Student: What is the target, and where does the nanobody sit?

Tutor: It is a CinA C-terminal domain-containing protein. The site spans a strand, its adjoining loops and neighboring helices. Structures and binding outcomes here are all computed, not measured.

Student: The target sequence is: MKELVGIAQQVAAQLMARKQTIAVAESSAGGLISASLLAVPGASAYYLGGAVVYTRDARRVLMDISDEGMKGFRSSSEPYAKLLAEQMRSRFGCDWGLSETGAAGPTGNRYGDAAGHSCMAVAGPASEVMTLETDSNDRFANMQVFAATALKLLLRKLEG

The starting nanobody, numbered sequentially, is: QVQLVESGGGLVQPGGSLRLSCAASGSDSDFSIMGWYRQAPGKQRELVAHIFPVGIEIYADSVKGRFTISRDNAKNTVYLQMNSLKPEDTAVYYCNENTKVRIVTDGKTREGTDSWGQGTQVTVSS

Here is the predicted structure of the unmutated complex.
Amino acid sequence: MKELVGIAQQVAAQLMARKQTIAVAESSAGGLISASLLAVPGASAYYLGGAVVYTRDARRVLMDISDEGMKGFRSSSEPYAKLLAEQMRSRFGCDWGLSETGAAGPTGNRYGDAAGHSCMAVAGPASEVMTLETDSNDRFANMQVFAATALKLLLRKLEG
Amino acid sequence: QVQLVESGGGLVQPGGSLRLSCAASGSDSDFSIMGWYRQAPGKQRELVAHIFPVGIEIYADSVKGRFTISRDNAKNTVYLQMNSLKPEDTAVYYCNENTKVRIVTDGKTREGTDSWGQGTQVTVSS
């Protein structure tokens, strides 16, 4: 957790300096992205909200993404990560959307992705999508790495 | 072009210790996963430990509590401290730098790389 809060402090400093806001959609990271951003004092200045989009129900209810809207997509993919980040940005009317979707393990998912697979996306003034493979089945370690990597991806766009 | 230079292998008695080092050059450390794999004669190469850029460590079950991975970012060097060594730890140990990170910016793709050191022999024998 201290590693995650350290990255989040840098993200927070950048967002505060820019007077910009963020919303987060995360899946296998389990809420660790949001928790890290909220652990920084003054988080209400930049953090508008987040969703843990872990199940099909959560996707429909929390993200307003219908089964028809998923046509041509699958979870744990770069296109889906982009959809999640864009949806959060659009629904909150904020500057940045940040998303994560993957498979923390100990088993892979039904799409053939191995445990330790995750995709992250940044939507906003700059955009980027990323795929990570940890090659590990350690579920909680993977969750932490997924959250840290998503925050690092955003930080790179904020700094550059 | 990541280049990995390993050192520290050798012969040691059961219960002994060794420290492996791996110096990396040309690495992009922002997303680089560094670690150690090992391959015993007649066996598949297996993960020993990973360290992520943010300091999160992952270990194979067989080495937990005995081995410690660490990273010196200033020297771009990764270490494996191996304690309480057993004959079953006998293998060639390979340093790995893995950027299995696919990044797409403005429609342009950067593919990750997978780099390996030459290997260093660790032998645990009476």

What about D30->P and F31->I in CDR1, F52->R in CDR2 and I103->L in CDR3?

Tutor: Binder D30 pairs with target R156, while F31 lies against target M130, T149, K152, L153 and R156. F52 touches target T134 and V145, and I103 touches target E128 and M130. The mutant scores far below the start, with no reliable placement. Losing both aromatic rings may contribute.

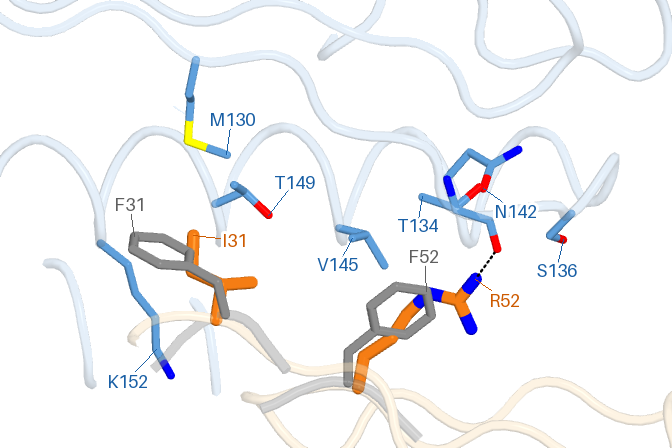
F31->I and F52->R near target M130, V145 and K152, with old side chains gray, new ones orange and target residues blue. Only one of the repeated predictions is pictured each time, with dashes for its possible hydrogen bonds; the description keeps to bonds found in a majority of the models.

Student: And K100->R?

Tutor: This CDR3 lysine pairs with target D135 and makes a backbone hydrogen bond to target E133. The substitution is predicted to be tolerated. Arginine preserves both interactions, suggesting either positive side chain serves. The start remains the working design.

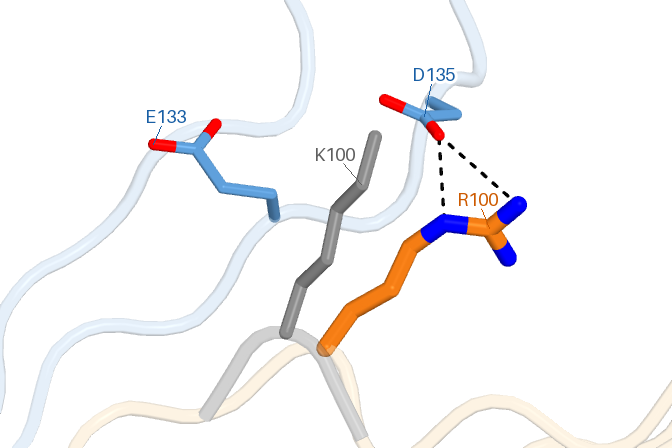
K100->R beside target E133 and D135.

Student: F31->E with I58->F?

Tutor: F31 covers the target's M130 patch, and CDR2's I58 touches target S136 and A141. Together they are predicted to weaken binding. E31 pairs with target K152 and R156, and F58 reaches more surface, but binder D30 loses its salt bridge. The gains probably cannot replace F31's hydrophobic packing.

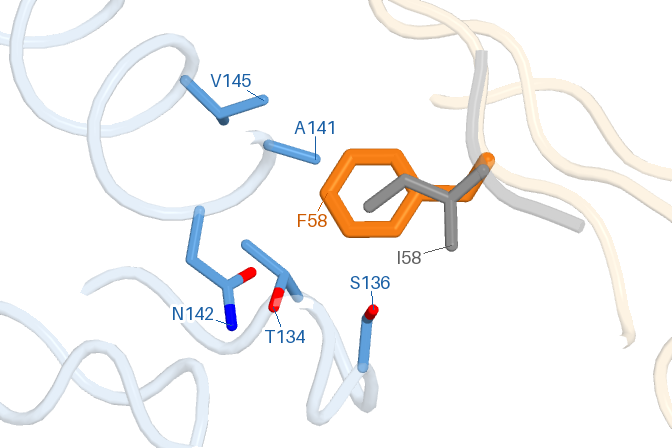
I58->F near target T134, S136, A141 and V145.

Student: What about D30->R and F52->Q?

Tutor: D30 sits against target K152 and R156, and F52 against target T134 and V145. This pair is predicted to be very damaging, leaving the docking uncertain. Charge repulsion at 30 or lost packing at 52 could be responsible.

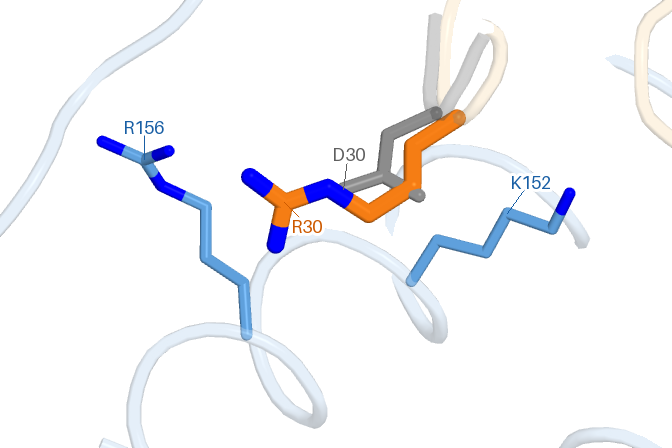
D30->R beside target K152 and R156.

Student: F31->S and F52->L?

Tutor: These rings rest on target M130 and V145, respectively. The mutant scores far below the working design and has no dependable pose. Smaller side chains may leave those hydrophobic surfaces poorly covered.

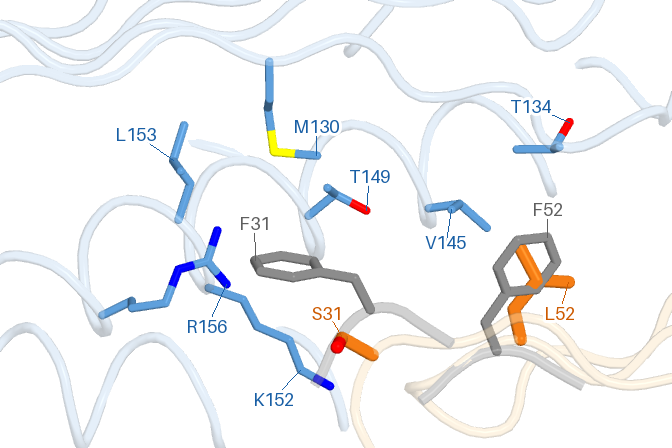
F31->S and F52->L near target M130, V145 and L153.

Student: I103->L with T105->S?

Tutor: In CDR3, I103 touches target E128 and M130, and T105 hydrogen-bonds to E128. The combination is predicted to be advantageous and becomes the working design. L103 stays on M130, S105 bonds to both E128 and target K157, and binder D106 gains a salt bridge to K157. That polar network may explain the gain, though neither substitution is isolated.

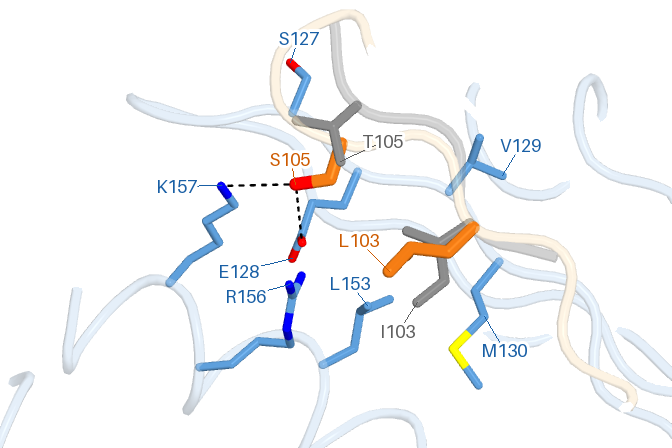
T105->S and I103->L near target E128, M130 and K157.

Student: How does S105->Q fare?

Tutor: Serine links target E128 and K157. Replacing it is predicted to weaken binding. Glutamine still touches E128, but both hydrogen bonds disappear, along with binder D106's salt bridge. It is probably too long for this arrangement.

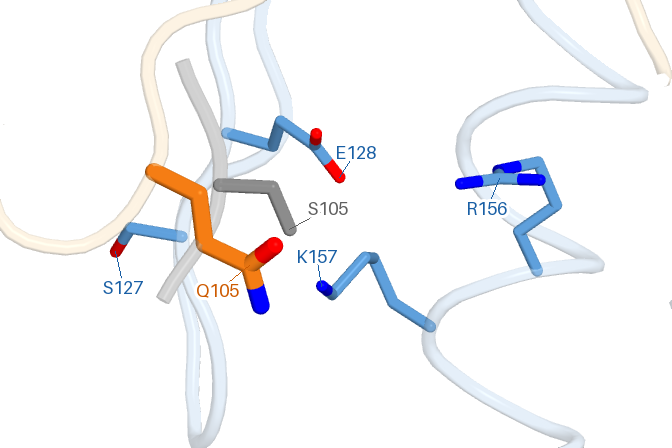
S105->Q beside target E128 and K157.

Student: G55->Y and R102->D?

Tutor: CDR2's G55 grazes target E3. CDR3's R102 pairs with target E78 and bonds through its backbone to target T131. The mutant falls far below the working design, with no trustworthy placement. Aspartate could repel E78, and tyrosine could crowd the interface.

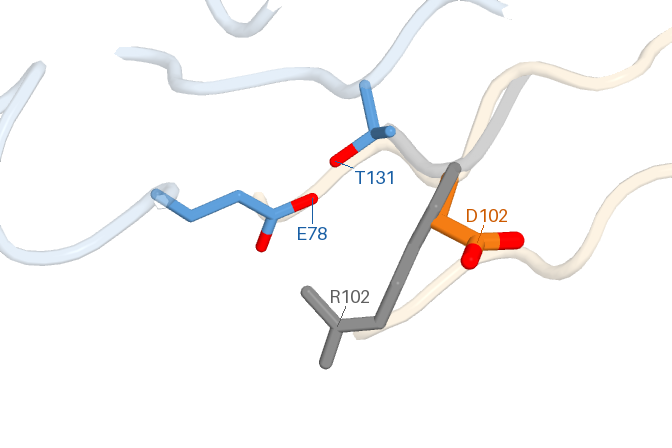
R102->D near target E78 and T131.

Student: What does V54->G do?

Tutor: This CDR2 valine rests on target I7 and A148. Glycine is predicted to strengthen binding and is carried forward. It only brushes target E3, I7 and K152, but binder P53 now meets K152. Removing bulk may let the loop settle better.

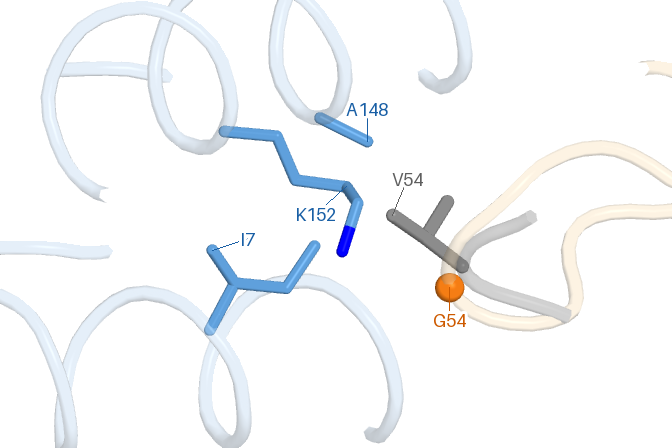
V54->G near target I7, A148 and K152.

Student: F31->L, V104->T, S105->A and R110->P?

Tutor: F31 covers the target's M130 patch, V104 makes a backbone bond to target V129, and S105 links target E128 and K157. CDR3's R110 lies near the like-charged target R156. The set is predicted to be severely damaging. L31 misses M130 and T149, the hydrogen bonds at 104 and 105 vanish, and binder K100 loses its backbone bond. These losses probably outweigh any relief from removing R110's charge.

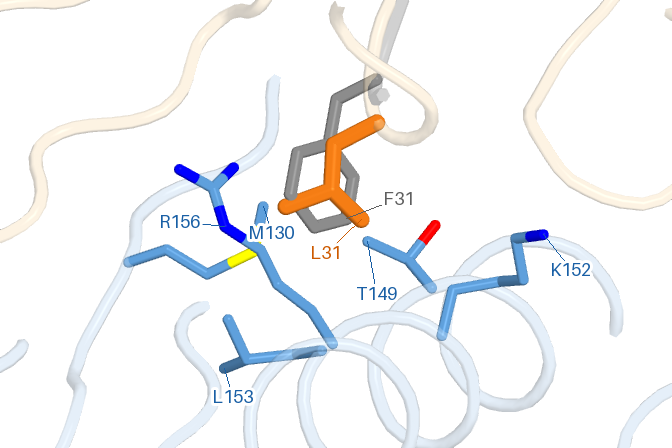
F31->L near target M130, T149, K152, L153 and R156.

Student: D30->G, P53->T, G55->H and S105->K?

Tutor: In that order, the old residues meet target R156, K152, E3 and the E128/K157 pair. This mutant scores far below the working design, and its pose is unresolved. Lysine might repel K157, but the cause cannot be singled out.

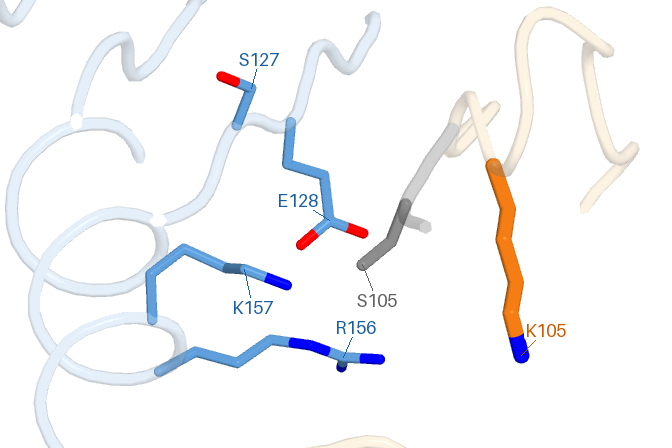
S105->K near target E128, R156 and K157.

Student: And G54->A?

Tutor: Glycine lightly touches target E3, I7 and K152. Alanine is predicted to be tolerated, scoring about level, so glycine stays. The methyl brushes target A148 and apparently fits, although binder D30 loses its salt bridge.

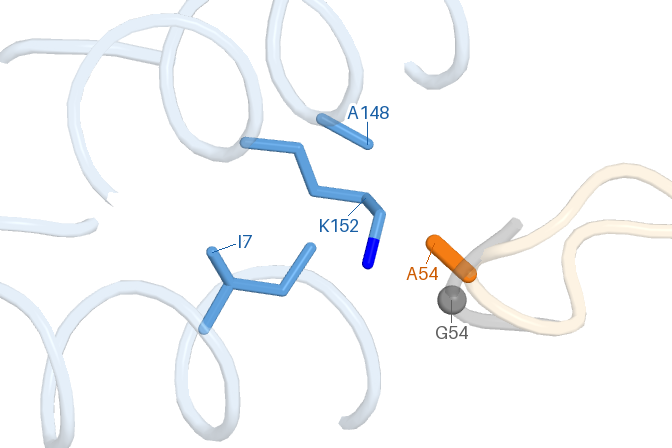
G54->A near target I7, A148 and K152.

Student: F52->Y, I56->V, I58->T and V101->I?

Tutor: In CDR2, F52 touches target T134 and V145, I56 touches target E3, Q144 and V145, and I58 spans target T134, S136, A141 and V145. CDR3's V101 rests on target M130. The group is predicted to be advantageous, and all are kept. Y52 retains its packing and hydrogen-bonds to T134's backbone, while binder H50 loses its bond there. V56 trades E3 for A141, T58 makes only light contact, and I101 stays on M130. Tyrosine's bond may help, but other polar contacts are lost and the credit cannot be divided.

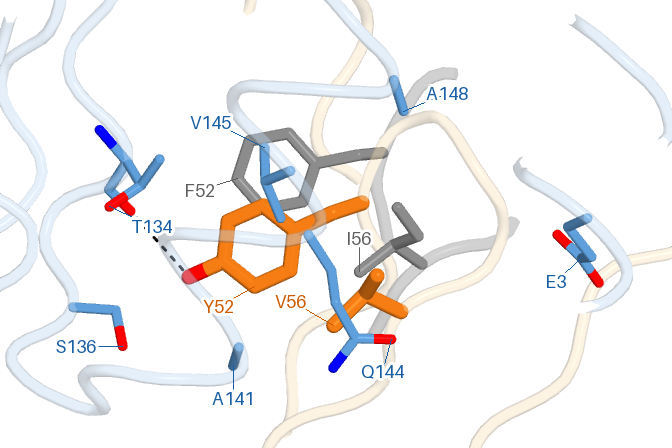
I56->V and F52->Y near target T134, A141, Q144 and V145.

Student: What about S105->N?

Tutor: Serine still bonds to target E128 and K157. Asparagine scores below it, touching E128 but losing those bonds and binder D106's salt bridge. As with glutamine, an amide seems unable to reproduce the small hydroxyl's geometry.

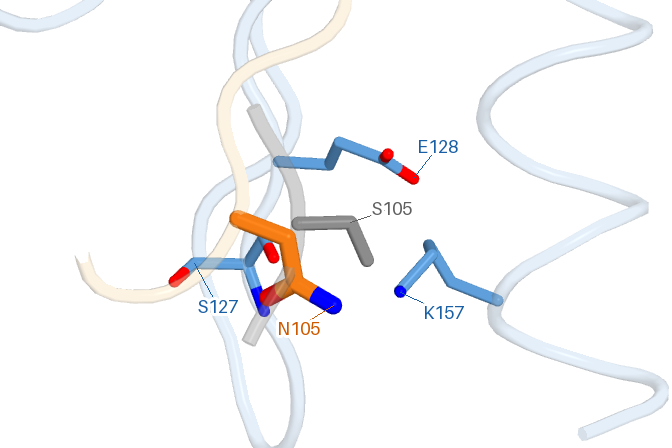
S105->N beside target E128 and K157.

Student: G54->N, G55->N, I101->A and S105->V?

Tutor: G54 skims target I7 and A148, G55's backbone bonds to target E3, I101 rests on target M130, and S105 links target E128 and K157. The mutant is predicted to weaken binding greatly. N54 reaches target V145 and A148, and N55 bonds to E3, but A101 scarcely meets M130 and V105 makes no hydrogen bonds. The CDR3 losses plausibly dominate.

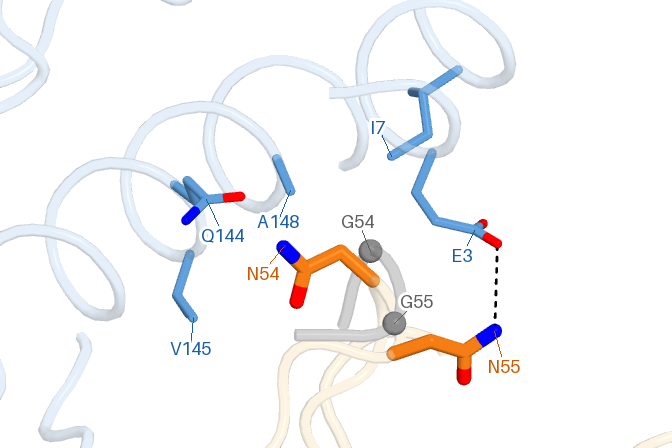
G54->N and G55->N near target E3, V145 and A148.

Student: Which design is best overall?

Tutor: The one carrying F52->Y, V54->G, I56->V, I58->T, V101->I, I103->L and T105->S. It scores far above the start, with a confidently predicted interface.

Its sequence is: QVQLVESGGGLVQPGGSLRLSCAASGSDSDFSIMGWYRQAPGKQRELVAHIYPGGVETYADSVKGRFTISRDNAKNTVYLQMNSLKPEDTAVYYCNENTKIRLVSDGKTREGTDSWGQGTQVTVSS

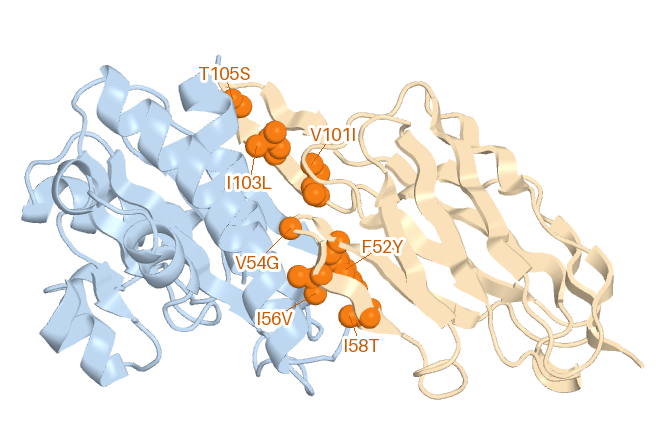
The final complex, with the target pale blue, the binder pale orange and changed side chains as orange spheres.

Student: So what does this target want?

Tutor: The predictions favor hydrophobic cover for target M130 from binder positions 31, 101 and 103, and for target V145 from 52 and 56. Aromatic rings at 31 and 52 appear useful, though neither is changed alone. Binder 100, 102 and 104 pair backbones with the target strand, with positive side chains at 100 and 102 facing target D135 and E78. Glycine or alanine suits 54, and serine at 105, alongside D106, suits target E128 and K157.

The predictions argue against amides at 105 and valine's bulk at 54. Less certainly, they discourage losing the aromatic rings or reversing the charges at 30 and 102.